# Side-chain preferences of an antibody Fv against a BadM/Rrf2 family regulator

The surface covered by the antibody Fv combined helices, loops and short strands of a BadM/Rrf2 family transcriptional regulator from Pseudomonadota. It presented several acidic side chains beside a loop bearing lysine and histidine.

Target sequence: MQLSRFTDYTLRVLFYVATNDKRLVTLSEIAKCYDISVEHLRKVVHALSKAGHLATFRGKNGGIKLAKHPSEINIGEVIAEAEGRQPLINCGQQMCRLTGFCTLQSVLGEAQTAFMRVLDQYTLADMLESTDMRESLINDQAL

Starting Fv: VH: QVQLVQSGAEVKKPGASVKVSCKAFGYNFLRYPIHWVRQAPGQGLEWVGWIRPGKGKTNYAQKFQGRVTMTRDTSISTAYMELSRLRSDDTAVYYCARRSTTSDALAIWGQGTMVTVSS VL: DIQMTQSPSSVSASVGDRVTIACRASESDISFLNWYQQRPGKAPQLLIYAAEQLASGVPSRFSGSGSGTDFTLTINSLQPEDFATYYCQQSSEKSYTFGGGTKLEIK

Predicted starting complex, target first:
């Protein structure tokens, strides 16, 4: 079981922007850091801006910064927004309505709820407490 | 509908403690800190602190450090603020508040709880 | 903690006037600056976030500006419902701090 590529990029963008919090950052530098296409990152940044996690500034000397403190950016909320709240199992959903008692669907729903409940307890700030992650992202002078 | 509903007014003597509750409705309680803000009669707004409901992490304004305790019960989506060793200048309306979905700004406010400290 | 100084502490004005309220931070290390309106006996209501962004449902006669340590709330063409107390508030990693308030009274 894996998070989508969009969700992975969403989290990577947030980590980079939050780590470089003393300046506006550009799509180009994020793309270069992670070796990800600018096209995919534009979609990610647009979604994060619409959700109120990033602020974007157009023009010369424009860029991207956080719209909220990392302690106010909930990891469960970010992941739920990026994944689109799809059920873990989609096979047989129409048929399960007719039976009314699909045990597997119910159990997987409980598992999905528990998964999200764990993520809801963490913020971006909690993830950034890792010294190794911050060191790999802050060293802009080597890039 | 997103709302915050607080406990009723309290009258206390100096040296006592007070515990105010704030019940959250209509959103995922774990995802948003609850802020506490007070206002003495005829005075301005004063930030007391916040609690993050998930792990119960707190951040208190310096003025209240050592006298305030914020807790929560996630099973009933309720946050609490307890202020100890009360003084007459703790007489105030105590609000709970939550940030907007798109900013740090406090967009959702409880109705306020009047706490009166008098001998 | 970062101190927020609001001026003036009160303003007397008429319907239709333009009013400007200033807010100054003691340090430039604030992340966000917000403005609230409070009517007597009511909880505060968010007007402006991030210095210049109008909150949902706020009339366009309200505007905010400023950066660094100096911020301004402007109300163009005052309406009867605008007579209230206004607070600025900074948010930062360390704390949230309110200004002392500006009471806007009818002349």
């Amino acid at each position: 079981m894996q998070l989508s590529r969009f969700t992975d990029y969403t989290l990577r963008v947030l980590f980079y922007v939050a780590t470089n919090d003393k300046r506006l950052v550009t799509l180009s530098e994020i793309a270069k850091c992670y070796d990800i296409s600018v096209e995919h990152l534009r979609k990610v940044v647009h979604a994060l801006s619409k959700a109120g996690h990033l602020a974007t500034f157009r023009g010369k000397n424009g860029g991207i910064k956080l719209a909220k403190h990392p302690s106010e950016i909930n990891i469960g909320e970010v992941i739920a927004e990026a994944e689109g709240r799809q059920p873990l199992i989609n096979c047989g959903q129409q048929m399960c309505r007719l039976t009314g008692f699909c045990t597997l669907q119910s159990v997987l729903g409980e598992a999905q709820t528990a998964f999200m409940r764990v993520l809801d307890q963490y913020t971006l700030a909690d993830m950034l407490e890792s010294t190794d992650m911050r060191e790999s992202l802050i060293n802009d002078q080597a890039l | 509908q997103v709302q915050l509903v607080q406990s009723g007014a309290e009258v206390k003597k100096p040296g006592a403690s007070v515990k105010v509750s704030c019940k959250a409705f209509g959103y995922n309680f774990l995802r948003y800190p609850i802020h506490w803000v007070r206002q003495a009669p005829g005075q301005g707004l004063e930030w007391v602190g916040w609690i993050r409901p998930g792990k119960g992490k707190t951040n208190y304004a310096q003025k209240f450090q050592g006298r305030v305790t914020m807790t929560r019960d996630t099973s009933i989506s309720t946050a609490y603020m307890e202020l100890s060793r009360l003084r007459s200048d703790d007489t105030a309306v105590y609000y709970c508040a939550r940030r907007s979905t798109t900013s740090d700004a406090l967009a959702i406010w409880g109705q306020g709880t009047m706490v009166t400290v008098s001998s | 903690d970062i101190q927020m100084t609001q001026s003036p502490s009160s303003v007397s004005a008429s319907v239709g006037d333009r009013v400007t309220i200033a807010c100054r931070a003691s340090e430039s290390d604030i992340s966000f600056l917000n403005w609230y309106q409070q009517r007597p006996g009511k909880a505060p209501q968010l007007l402006i976030y991030a210095a210049e962004q109008l909150a949902s449902g706020v009339p366009s006669r309200f505007s905010g500006s400023g950066s660094g340590t100096d911020f301004t709330l402007t109300i163009n063409s005052l309406q009867p419902e605008d007579f209230a107390t206004y607070y600025c508030q900074q948010s930062s990693e360390k704390s949230y701090t309110f200004g002392g308030g500006t009471k806007l009274e009818i002349k």

Binder residues are labelled heavy or light, and unlabelled residues belong to the target. Numbering is sequential along each chain and follows no antibody scheme. All structures and outcomes were computed, and none was measured.

## 1. Heavy D104S and light Y96R

Heavy D104 lay against K68 and hydrogen-bonded to H69, close to the similarly charged E72, while light Y96 hydrogen-bonded to E72. The variant scored far above the starting design and became the current lead.

Light R96 formed a salt bridge with E72, and heavy S104 only grazed the target. Heavy R99 lost its bridge to E72, while heavy K57 gained one to D126. Removing a negative charge near E72 and adding a positive one probably suited this glutamate, although neither mutation was tested alone.

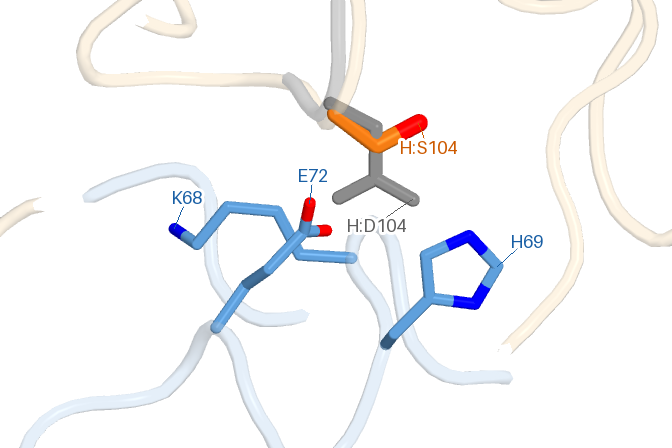
Heavy D104S is shown beside K68, H69 and E72, with the old side chain gray, the new one orange and target residues blue. These views use one predicted model apiece and draw its polar contacts as dashes; the text follows the consensus of the predictions, so the two can differ.

## 2. Heavy L30D and heavy R52T

Heavy L30 rested against R117 and D120, and heavy R52 made a hydrogen bond to T123 and a salt bridge to D126. Replacing both was predicted to be harmless but offered no gain, so the current lead was kept.

Heavy D30 made only marginal contact, and heavy T52 had no stable partner. The original contacts appeared dispensable, perhaps offset by a salt bridge gained between heavy R99 and E77.

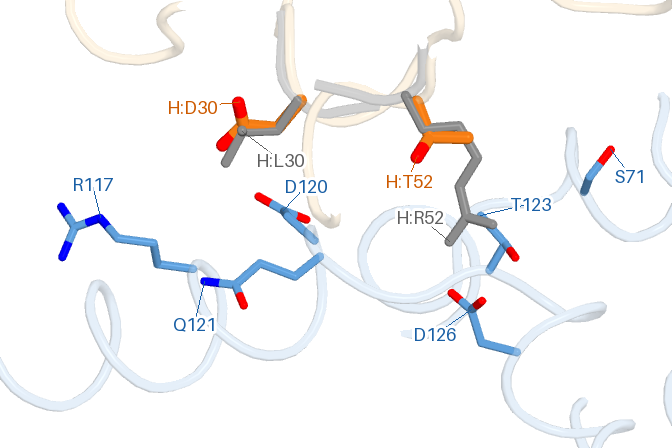
Heavy L30D and heavy R52T are shown with R117, D120, T123 and D126.

## 3. Heavy S104D and light F32Y

Heavy S104 skimmed K68, H69 and E72, while light F32 lay against A67, K68 and H69. This variant scored far below the current lead.

Both new side chains added hydrogen bonds, heavy D104 to H69 and light Y32 to the backbone of L66 and K68. However, a negative charge again sat near E72, and heavy K57 lost its bridge to D126. These costs may have outweighed the added bonds.

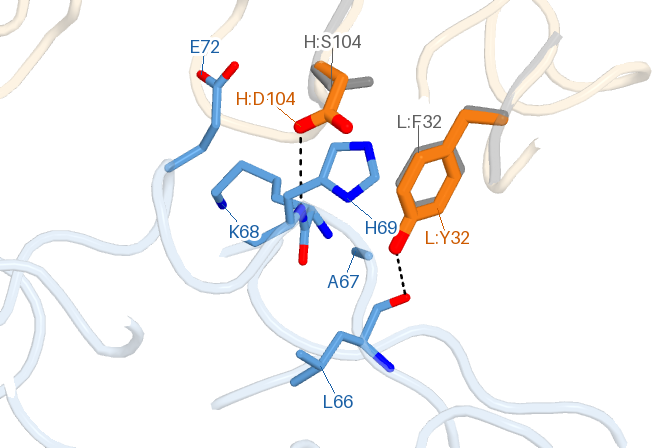
Light F32Y and heavy S104D are shown with L66, A67, K68, H69 and E72.

## 4. Heavy Y32F and heavy G54R

Heavy Y32 and heavy G54 had slight contact with E77 and Q121, respectively. The mutations were expected to reduce affinity greatly.

No reliable complex was predicted, so contacts could not explain the result. One possibility was that the second heavy-chain loop needed the backbone freedom of glycine.

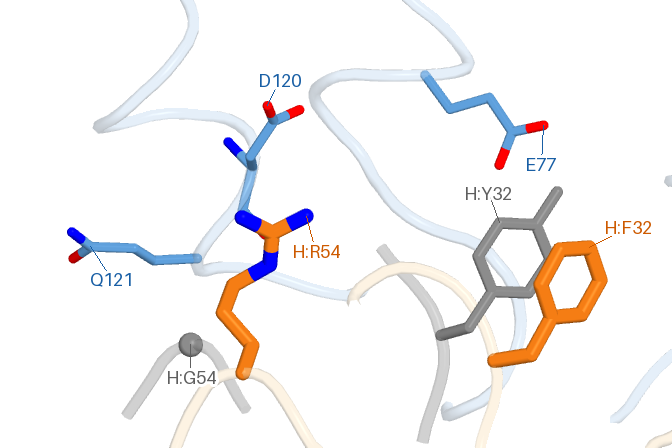
Heavy G54R and heavy Y32F are shown with E77, D120 and Q121.

## 5. Heavy L30S and heavy S104N

Serine replaced heavy L30, which contacted R117 and D120, and asparagine replaced heavy S104 at the edge of K68, H69 and E72. The pair was predicted to be very harmful.

Heavy S30 kept little contact. Heavy N104 pressed against all three of its neighbours and hydrogen-bonded to H69, while the bridge from heavy K57 to D126 disappeared. Because losing the leucine had been tolerated in variant 2, the asparagine was the likelier cause, suggesting that size mattered here as well as charge.

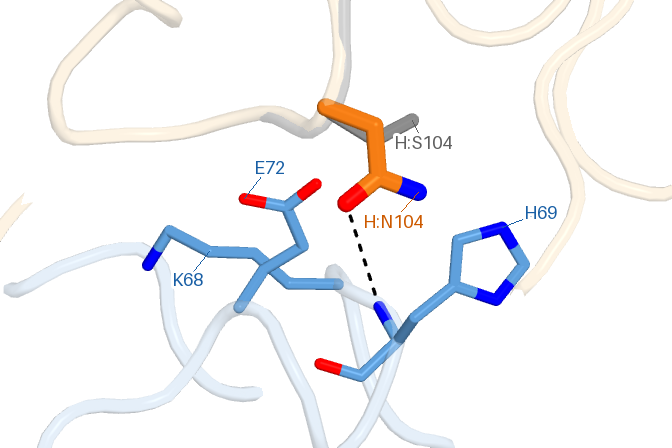
Heavy S104N is shown beside K68, H69 and E72.

## 6. Heavy R99W and light S91K

Heavy R99 lay against K68 and E72 and hydrogen-bonded to the E72 backbone, while light S91 hydrogen-bonded to H69. With both replaced, the Fv scored far below the current lead.

Its placement on the target was uncertain. A rigid indole may have fitted poorly where arginine had reached the backbone, or the added lysine may have been unfavourable near K68 and H69.

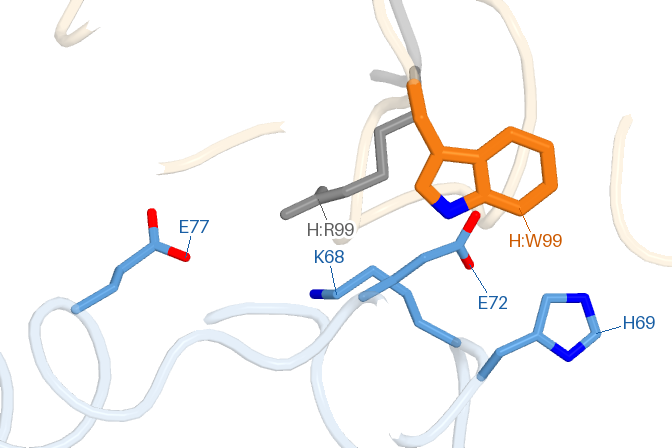
Heavy R99W is shown with K68, H69, E72 and E77.

## 7. Heavy G54Y and heavy S104Q

Heavy G54 grazed Q121, as heavy S104 did K68, H69 and E72. Enlarging both was expected to reduce affinity sharply.

No dependable binding geometry emerged. Each position had already featured in a poorly scoring variant, so either might have required a small residue.

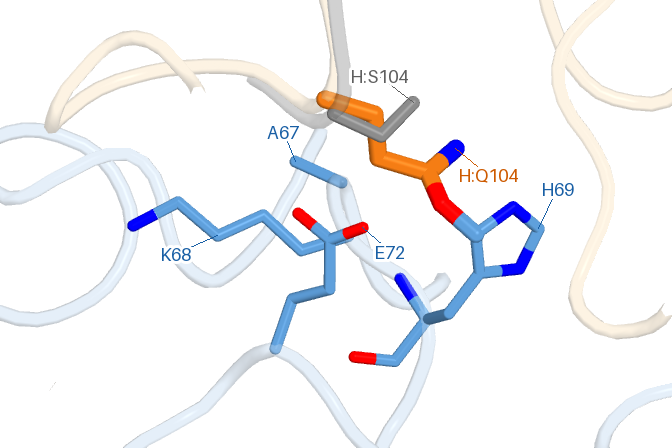
Heavy S104Q is shown with A67, K68, H69 and E72.

## 8. Heavy L30D and heavy S103Y

Heavy L30 contacted R117 and D120, whereas heavy S103 only brushed A67 and K68. The combination was predicted to be strongly harmful.

The complex could not be modelled with confidence. Since heavy L30D had been tolerated in variant 2, suspicion fell on the bulky tyrosine, which may have crowded the third heavy-chain loop.

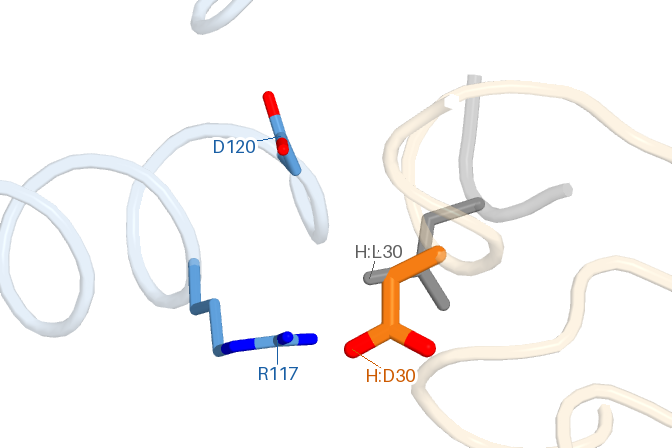
Heavy L30D is shown beside R117 and D120.

## 9. Heavy R31W and light S92Y

Heavy R31 contacted N74 and E77 and formed a salt bridge with D120, while light S92 scarcely reached H69. The variant scored above the current lead and replaced it, carrying both mutations forward.

Heavy W31 kept the arginine's neighbours, hydrogen-bonded to D120 and extended over G76, A80 and R85. Light Y92 only grazed K65. Elsewhere, heavy R52 left T123 and D126 for S71. Broader packing by the indole was a plausible source of the gain, though its contribution was not isolated.

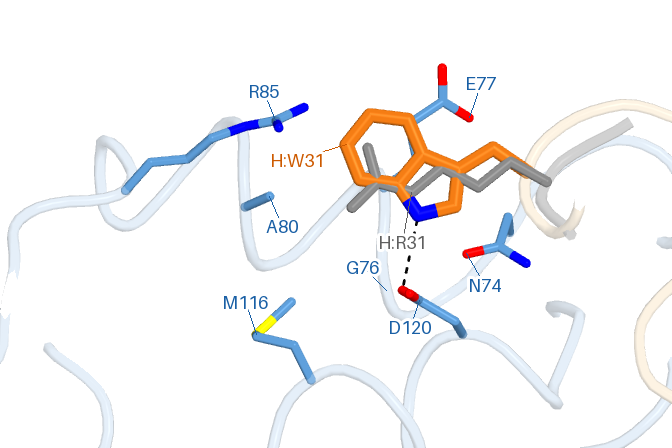
Heavy R31W is shown with N74, G76, E77, A80, R85 and D120.

## 10. Heavy K55V and light D29G

Heavy K55 lay along Y122 and hydrogen-bonded to it, and light D29 had slight contact with K65. A large reduction in affinity was expected from this pair.

Heavy V55 touched Q121 and Y122 without the hydrogen bond, and light G29 had no lasting contact. The cost may have come from losing that bond and a positive charge near an acidic surface, or from glycine loosening the light-chain loop.

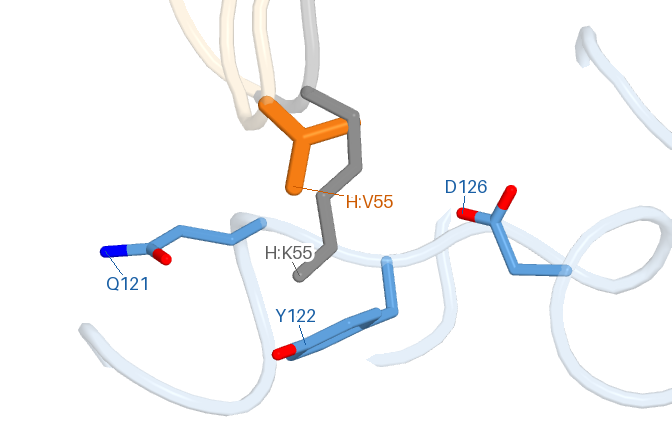
Heavy K55V is shown with Q121, Y122 and D126.

## 11. Heavy R99Q and light R96N

In the current lead, heavy R99 bonded to the E72 backbone and formed a salt bridge with E77, while light R96 paired with E72. The doubly neutralised variant scored far lower.

Heavy Q99 merely rested against E72, and light N96 made no consistent contact. Heavy R52 regained T123 and D126 without rescuing the design. The shorter amides probably could not replace charge pairing with the two glutamates.

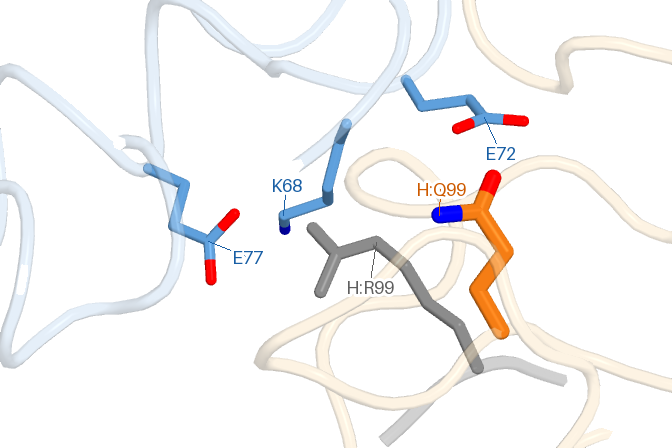
Heavy R99Q is shown beside K68, E72 and E77.

## 12. Light S31T and light F32M

Light S31 hydrogen-bonded to K65, and light F32 covered A55 and A67. The mutations were expected to leave affinity essentially unchanged and were not retained.

Light T31 only brushed F57 and K65, while light M32 still contacted A67. This region seemed to accept another nonpolar side chain and the loss of the hydrogen bond.

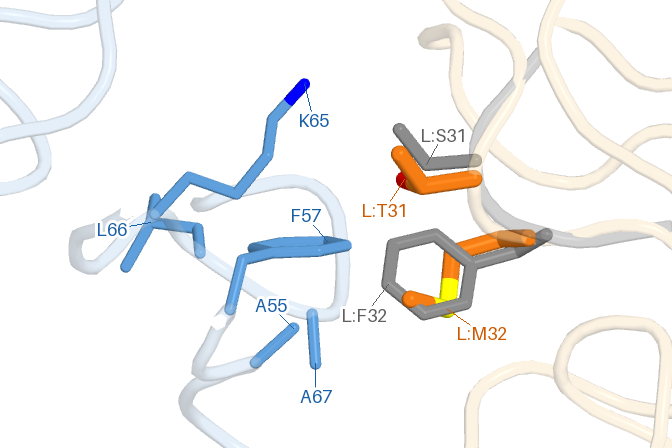
Light F32M and light S31T are shown with A55, F57, K65 and A67.

## 13. Heavy W31Y and light S31A

Heavy W31 spanned N74, G76, E77, A80, R85 and D120, and light S31 bonded to K65. These mutations were predicted to be very harmful.

No trustworthy arrangement of the complex was obtained. The K65 bond had seemed dispensable in variant 12, which pointed tentatively to tyrosine being an inadequate substitute for the larger indole.

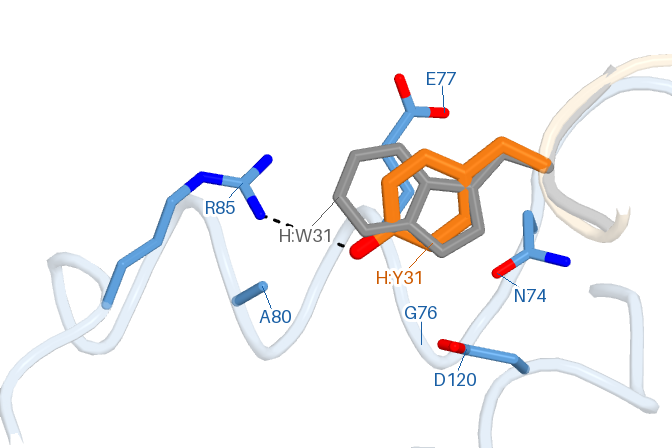
Heavy W31Y is shown with N74, G76, E77, A80, R85 and D120.

## 14. Heavy W31R and heavy K55N

Heavy W31, covering the patch around A80 and D120, reverted to arginine, and heavy K55, the partner of Y122, became asparagine. The result scored far below the current lead.

Its contacts could not be assigned reliably. Arginine at heavy position 31 had supported a defined interface earlier, so losing the lysine probably contributed, in keeping with variant 10.

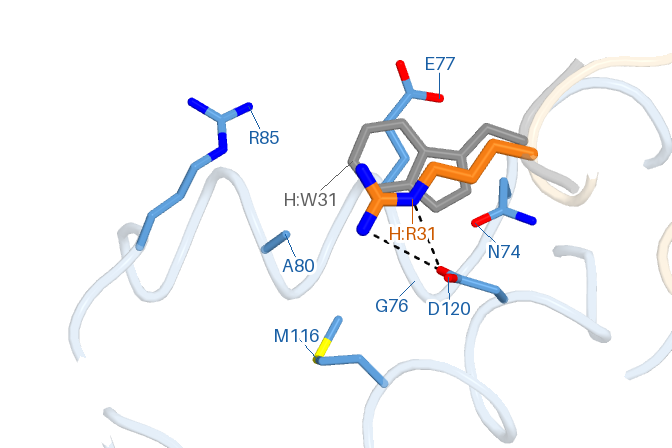
Heavy W31R is shown with N74, E77, A80, R85, M116 and D120.

## 15. Heavy W31Q and heavy S104V

Glutamine replaced heavy W31 on the same patch, and valine replaced heavy S104, which skimmed A67, K68 and E72. Affinity was expected to fall steeply.

The prediction gave no settled complex to interpret. Lost aromatic packing and a branched side chain near E72 were both possible causes.

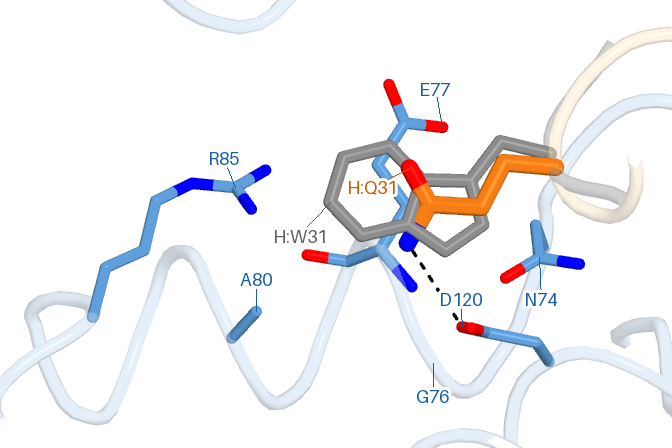
Heavy W31Q is shown with N74, G76, E77, A80, R85 and D120.

## The final design and the preferences of the target

Variant 9 was the best design overall. It carried heavy R31W, heavy D104S, light S92Y and light Y96R, scored far above the starting Fv and had a confidently predicted interface.

Final Fv: VH: QVQLVQSGAEVKKPGASVKVSCKAFGYNFLWYPIHWVRQAPGQGLEWVGWIRPGKGKTNYAQKFQGRVTMTRDTSISTAYMELSRLRSDDTAVYYCARRSTTSSALAIWGQGTMVTVSS VL: DIQMTQSPSSVSASVGDRVTIACRASESDISFLNWYQQRPGKAPQLLIYAAEQLASGVPSRFSGSGSGTDFTLTINSLQPEDFATYYCQQSYEKSRTFGGGTKLEIK

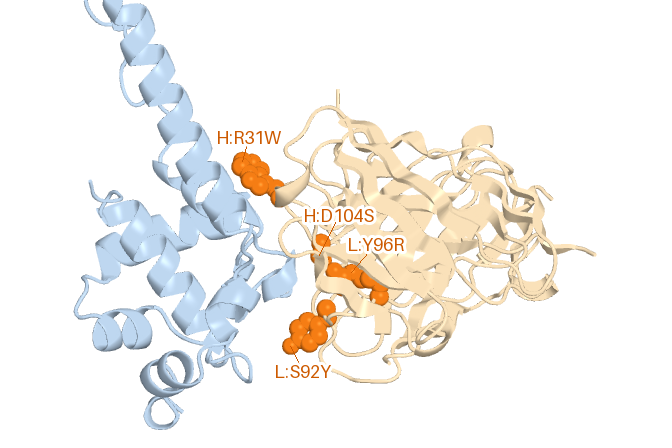
The final complex is shown with the target pale blue, the binder pale orange and side chains that differ from the start as orange spheres.

Because mutations came in pairs, preferences at single positions remained inferences. The predictions favoured long, positive side chains facing the target's acids, with light R96 at E72 and heavy R99 at E77. Heavy K57, which was never varied, paired with D126 and E129. They also favoured tryptophan at heavy position 31 to cover the patch around A80 and D120, lysine at heavy position 55 against Y122, and a small, neutral serine at heavy position 104.

Heavy positions 30 and 52 and light positions 31 and 32 tolerated some substitutions. The predictions argued against placing negative charge near E72, neutralising the two arginines together, or enlarging heavy G54, heavy S103 or heavy S104. Additional hydrogen bonds alone did not mark a better design.